Q: The target is a HicB-like antitoxin of toxin-antitoxin system domain-containing protein.

Target sequence: MEYTVILHPAEEGGYWGEVPALEGCFSQGQTVEETISNIREAIESHLIALKEDGKQAPKDQTMVFSHIEI

Starting minibinder: SNYLGEAAIRNALKYLKLFGMKLEDIDEEKLKELREKIYEFVKEEAKKIGPDLSEEEIEETAKIYFKGAKKVIEELKN

Here is the predicted structure of the unmutated complex.
């Protein structure tokens, strides 16, 4: 099972990540690698919490990226 | 033969270590303490990093984080 993660520069340095398919699932780290590791931990815990509420794991969101010439 | 991902286990144990708790000591009173400490952790993390979360979103996030950790702790103690 795969989830898209979006990484942003953190205001105090490093990065934070969010998961479009999982509202409220975020984490941060000093490097990209650390942030990905931490968000993986948050994702798995989030899925457990959803299961405890009788909910299914959401499917990853579909995204389309395009370029527009001005 | 429980289906607990390694990352979920690391996440729960990370909270216990961060808050000075031992797995073998967790009872209902310690679970209440864990819930409160996770709420404060999420609140402080939201201030430090970029997600612009309302108080309601902070509360919902902390509830989710606590439920995940609690379930892992319960499975590890069985």
């Amino acid at each position: 099972m795969e989830y898209t993660v979006i990484l942003h520069p953190a205001e105090e340095g490093g990065y934070w990540g969010e998961v479009p398919a999982l509202e409220g699932c975020f984490s941060q780290g000093q490097t990209v690698e650390e942030t990905i590791s931490n968000i993986r931990e948050a994702i798995e815990s989030h899925l457990i919490a959803l299961k405890e509420d009788g909910k299914q794991a959401p499917k990853d969101q579909t995204m389309v990226f395009s370029h527009i010439e001005i | 033969s429980n289906y607990l991902g390694e990352a979920a286990i690391r996440n729960a144990l990370k909270y216990l270590k961060l808050f000075g708790m031992k797995l073998e000591d967790i009872d209902e009173e310690k679970l209440k303490e864990l819930r409160e400490k996770i709420y404060e952790f999420v609140k402080e993390e939201a201030k430090k990093i970029g997600p612009d979360l309302s108080e309601e979103e902070i509360e919902e996030t902390a509830k989710i984080y606590f439920k995940g950790a609690k379930k892992v702790i319960e499975e590890l103690k069985n």

A: Every structure and every change in binding here is predicted by computation, not measured.

Q: In the first round, is binding to the target enhanced by the binder swap Y65R?

A: Yes, predicted binding is greatly enhanced, and this variant becomes the reference, the design that further swaps build on. In helix 3, both tyrosine and arginine hydrogen-bond to the backbone of target F26. Elsewhere, binder N11 gains packing against target S45, and binder K14 gains a hydrogen bond to target N38. Arginine's flexibility and charge may seat the binder better, though its own contact does not explain the gain.

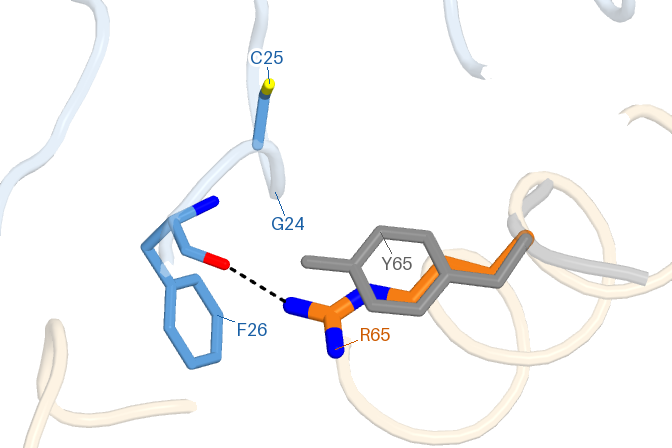
Y65R beside target G24, C25 and F26, with the old side chain in gray, the new one in orange and target residues in blue. These views use one predicted model apiece and draw its polar contacts as dashes; the discussion ignores those that don't recur across predictions.

Q: Would A7V make a stronger or a weaker candidate?

A: Much weaker, the model suggests, so the reference stays. Binder A7, in helix 1, nestles against target R40, E41 and E44, whereas the valine variant has no reliable predicted placement. A branched side chain may be too bulky there.

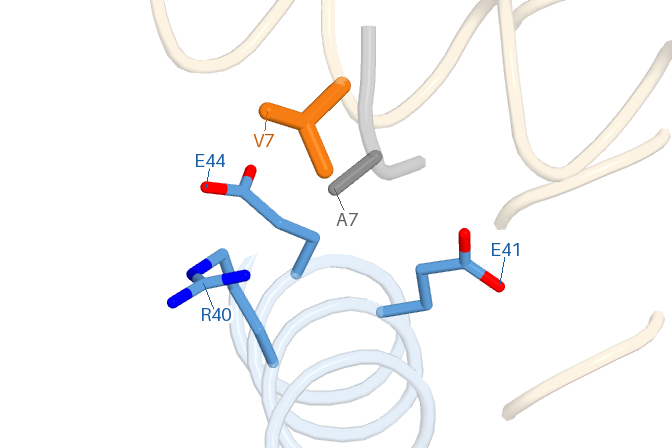
A7V with target R40, E41 and E44.

Q: Does the A8S variant hold on to the target more tightly?

A: Seemingly not; its predicted grip loosens sharply. At this helix 1 position, serine keeps both of alanine's contacts with target E44, a backbone hydrogen bond and packing, so these leave the loss unexplained. Serine's lower tendency to form a helix may contribute.

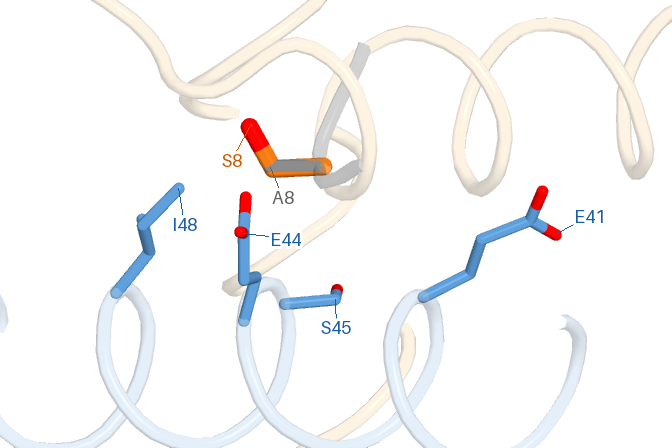
A8S among target E41, E44, S45 and I48.

Q: Is A8T an improvement over the reference?

A: No, it's a large predicted step backward, and A8 stays. Where alanine rests against target E44, the threonine variant cannot be placed with confidence. Threonine adds a hydroxyl and a branch close to the backbone, which may suit a snug helical site poorly.

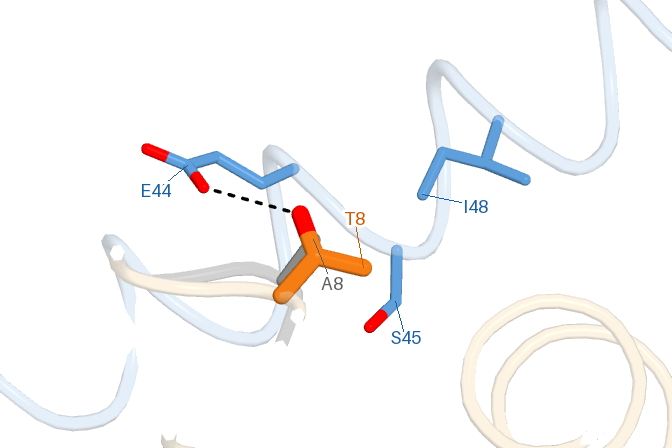
A8T near target E44, S45 and I48.

Q: Is binding enhanced by R10G?

A: No, it is greatly diminished in the prediction. Binder R10, in helix 1, packs against target E41 and forms a salt bridge with it, while glycine makes no lasting contact. Binder N11 also loses its hydrogen bond and packing with target S45, and binder P51 leaves target F26, although binder T61 reaches it. The lost charge pair and a more flexible helix are both plausible causes.

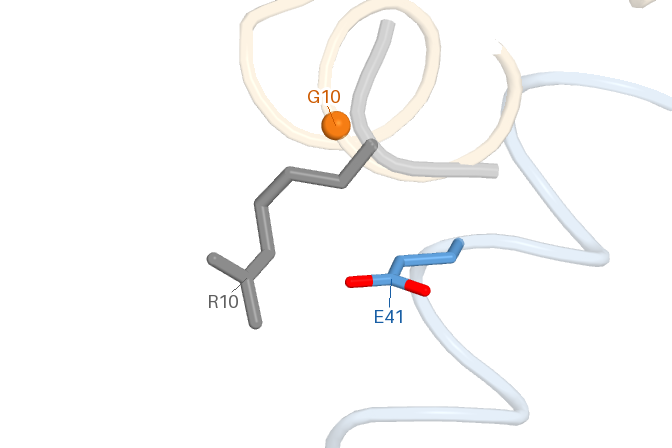
R10G opposite target E41.

Q: Would R65L be a stronger or a weaker candidate?

A: Far weaker, it seems from the model, which finds no dependable bound arrangement. Leucine's side chain cannot replace arginine's hydrogen bond to the backbone of target F26, and that may remove an anchor for helix 3.

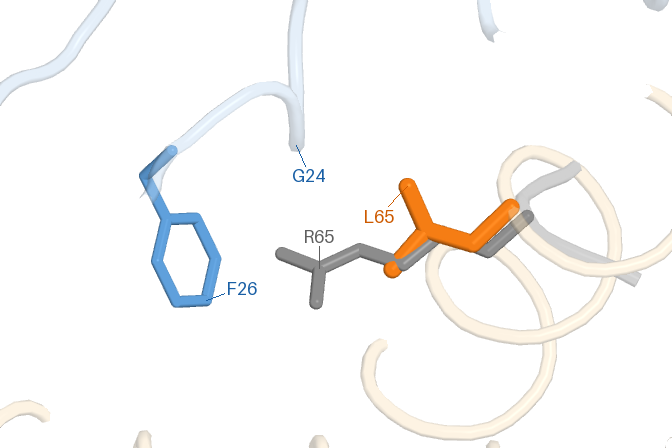
R65L laid onto the earlier design's pose, with target G24 and F26.

Q: Does G68Y give a tighter hold?

A: Seemingly not; the modelled hold is much looser. Binder G68, in helix 3, just grazes target S45, I48 and A49, and with tyrosine the binder's position becomes uncertain. Having no side chain probably lets glycine bring the helix close to the target.

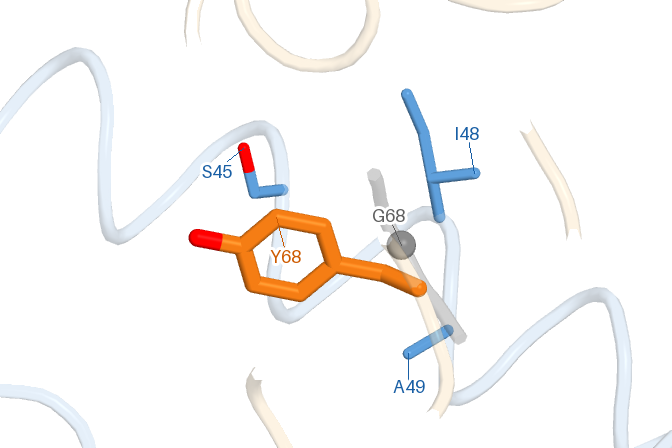
G68Y facing target S45, I48 and A49.

Q: Does R65M improve on the reference?

A: No, it's computed to be a major step backward, with no trustworthy pose. Methionine is long and flexible like arginine, but it is uncharged and its side chain cannot donate a hydrogen bond to the backbone of target F26. Reach alone appears insufficient.

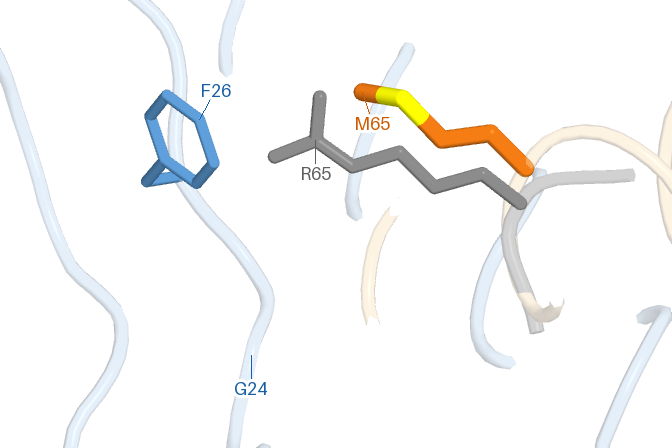
R65M next to target G24 and F26.

Q: Does G68F enhance binding?

A: No, predicted binding is severely diminished. Glycine's light contact with target S45, I48 and A49 gives way to a complex the model cannot settle. Phenylalanine lacks tyrosine's hydroxyl and still fares badly, which points to the ring's bulk.

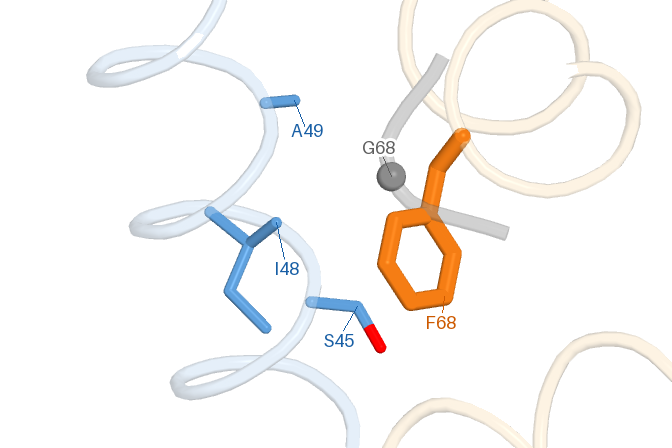
G68F with target S45, I48 and A49.

Q: Is R65A the stronger or the weaker candidate in its round?

A: Much weaker, by prediction, so R65 stays. Alanine loses the hydrogen bond to the backbone of target F26 and only brushes target S45. Binder E45 and P51 both lose packing against target F26, though E45 gains a hydrogen bond to target Q28. Together with leucine and methionine, this suggests that position 65 needs a long hydrogen-bond donor.

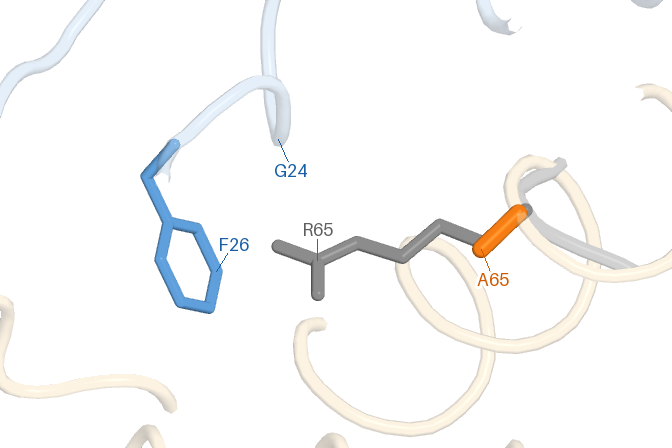
R65A beside target G24 and F26.

Q: Does the G68L variant grip the target more tightly?

A: Seemingly not; its computed grip slackens greatly, and G68 is kept. No convincing placement emerges with leucine either. The space beside target S45, I48 and A49 appears too tight for a large side chain, aromatic or otherwise.

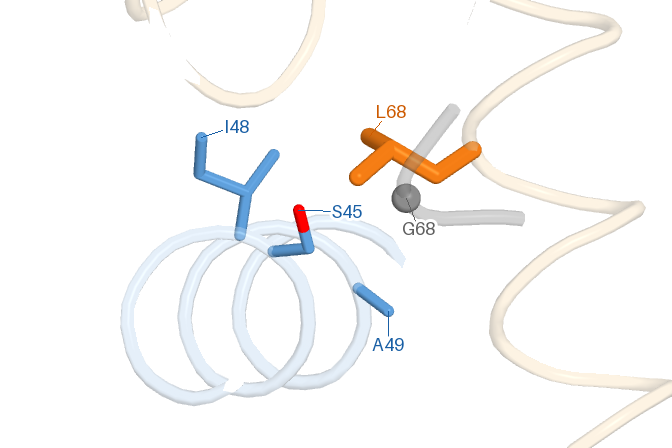
G68L opposite target S45, I48 and A49.

Q: Is I64A an improvement over the reference?

A: No, the prediction is a big step backward. Binder I64, in helix 3, lies against target H46, and the alanine variant has no well-defined pose. Trimming the side chain probably removes useful nonpolar packing, so smaller is not better everywhere along this helix.

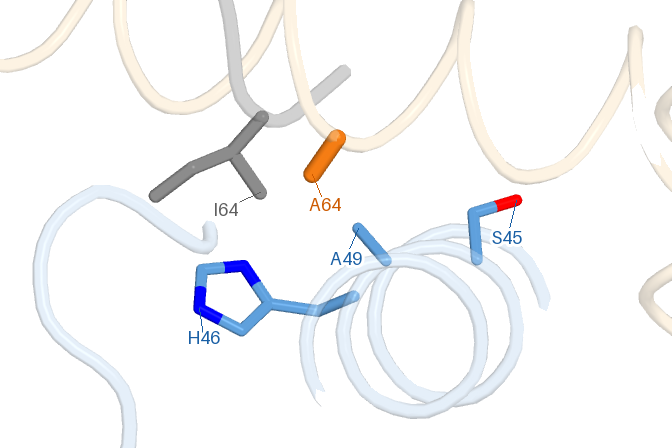
I64A near target S45, H46 and A49.

Q: Is binding to the target enhanced by N11Y?

A: Yes, it is predicted to be enhanced, and N11Y joins Y65R in the reference. In helix 1, asparagine packs against target E41 and S45 and hydrogen-bonds to the latter. Tyrosine gives up that bond but covers both residues plus target A42. Binder K14 gains packing against target E41, while binder A7 loses its backbone hydrogen bond to target E44. The ring's broader coverage seems to outweigh the lost bonds.

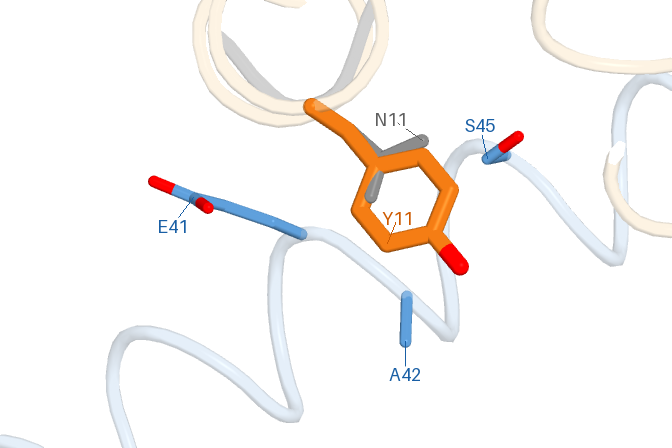
N11Y alongside target E41, A42 and S45.

Q: Would E57Y make a stronger or a weaker candidate than this new reference?

A: Far weaker, the model indicates. Binder E57, in helix 3, sits near the like charge of target E23. Tyrosine removes that pairing, hydrogen-bonds to the backbone of target G24 and packs against target G24 and F26. Binder T61 also reaches target F26, but binder I49 loses target Q28 and binder P51 loses target F26. The attractive local contacts may come at the cost of unseating the binder's loop.

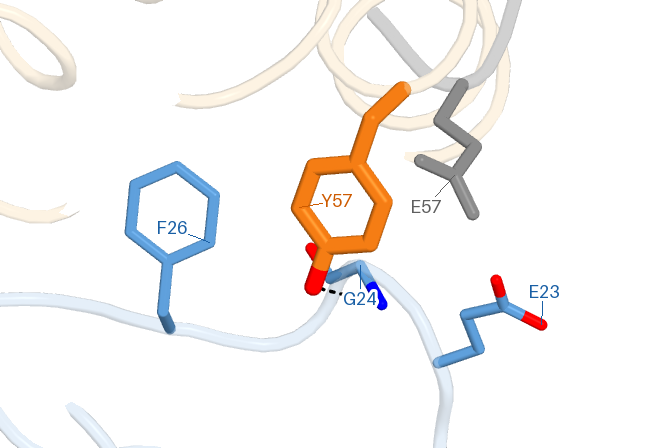
E57Y with target E23, G24 and F26.

Q: Does E45K tighten the binder's hold?

A: Seemingly not; the predicted hold weakens greatly. Binder E45, in helix 2, leans on target F26. Lysine keeps that contact and adds a hydrogen bond to target Q28, while binder I49 gains a backbone hydrogen bond to target W16 and binder R65 packs against target F26. However, binder I49 and L53 both come off target F26, and binder K14 loses packing against target E41. Again, loop packing may matter more than extra hydrogen bonds.

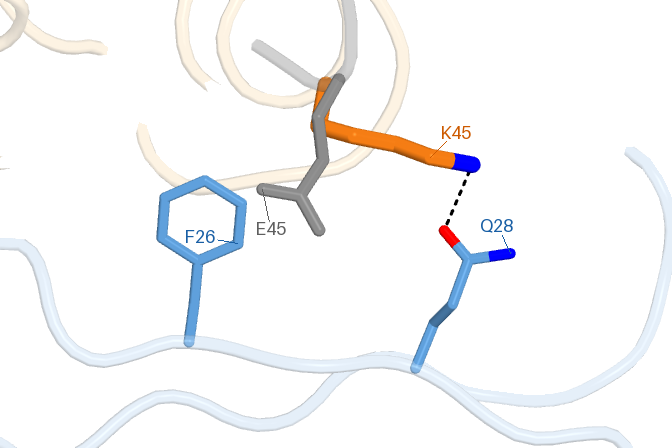
E45K beside target F26 and Q28.

Q: Does I64F improve on the reference?

A: No, it's a predicted step backward, though not a drastic one. Phenylalanine keeps isoleucine's contact with target H46 and extends to target A49 and L50, and binder A7 regains its backbone hydrogen bond to target E44. These gains do not explain the decline; isoleucine's shape may simply fit better than either a ring or alanine.

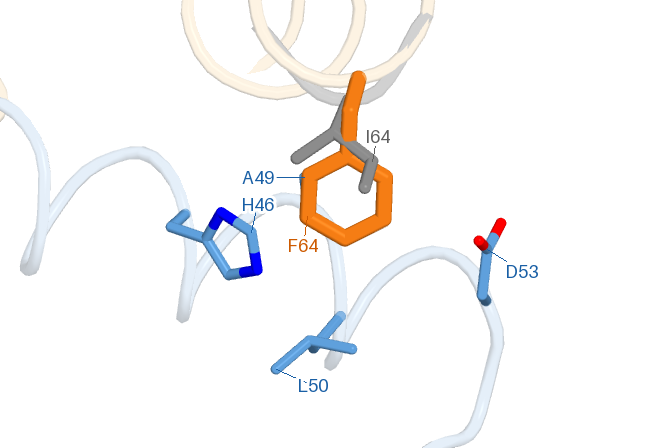
I64F among target H46, A49, L50 and D53.

Q: Is binding enhanced by E45L?

A: No, modelled binding is strongly diminished, and binder E45 stays. Leucine retains the packing against target F26 and adds target Q28, so the contacts offer no clear cause. Since lysine also fares badly, glutamate's negative charge may matter here.

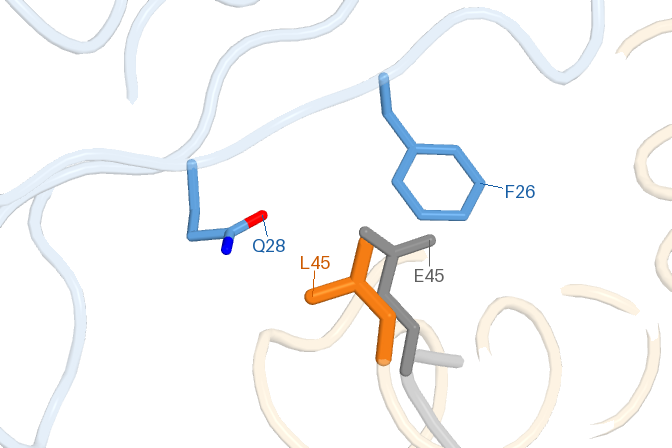
E45L facing target F26 and Q28.

Q: Would A8G be a stronger or a weaker candidate?

A: Much weaker, it seems from the prediction, so the reference is unchanged. Glycine keeps the backbone hydrogen bond to target E44 but loses alanine's packing there, while binder T61 picks up target F26. Taken with serine and threonine, this suggests a need for alanine's small methyl group and its preference for helices.

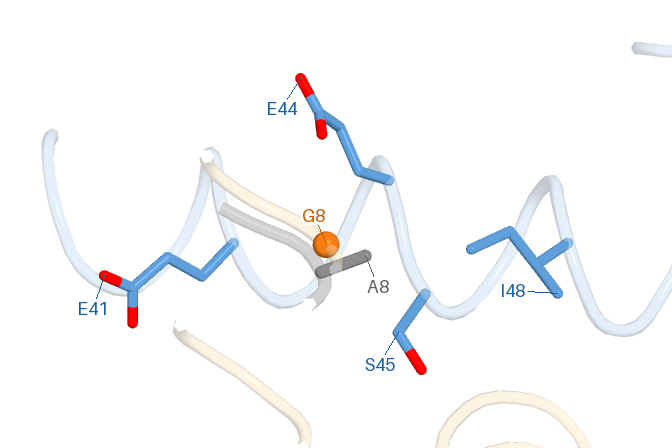
A8G with target E41, E44, S45 and I48.

Q: Which design comes out best overall?

A: The one carrying Y65R and N11Y. It is predicted to bind far better than the starting design, and its interface is modelled with confidence.

Final sequence: SNYLGEAAIRYALKYLKLFGMKLEDIDEEKLKELREKIYEFVKEEAKKIGPDLSEEEIEETAKIRFKGAKKVIEELKN

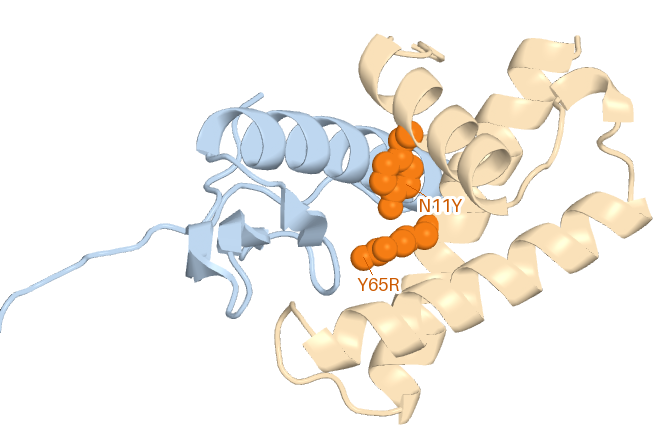
The whole final complex, with the target in pale blue, the binder in pale orange and the Y65R and N11Y side chains as orange spheres.

Q: What does this target want from a binder?

A: Along binder helix 1, the predictions favor alanine at 7 and 8, close against target E44, and positive side chains at 10 and 14 to pair with target E41. They prefer tyrosine to asparagine at 11, where the ring spans target E41, A42 and S45.

In helix 3, they favor isoleucine at 64 against target H46, arginine at 65 to reach the backbone of target F26, and glycine at 68. Binder K67 and K71 form modelled salt bridges with target D53 and E52, respectively, and the binder's nonpolar loop residues I49, P51 and L53 cover the patch around target W16 and F26, with glutamate favored nearby at binder position 45. No swap directly tests those loop residues or the three lysines.

The predictions argue against bulk at binder positions 7 and 68, serine, threonine or glycine at 8, glycine at 10, alanine or phenylalanine at 64, and nonpolar side chains at 65. They also caution against adding contacts at 45 or 57 for their own sake, particularly when the loop gives up packing against target F26 in return.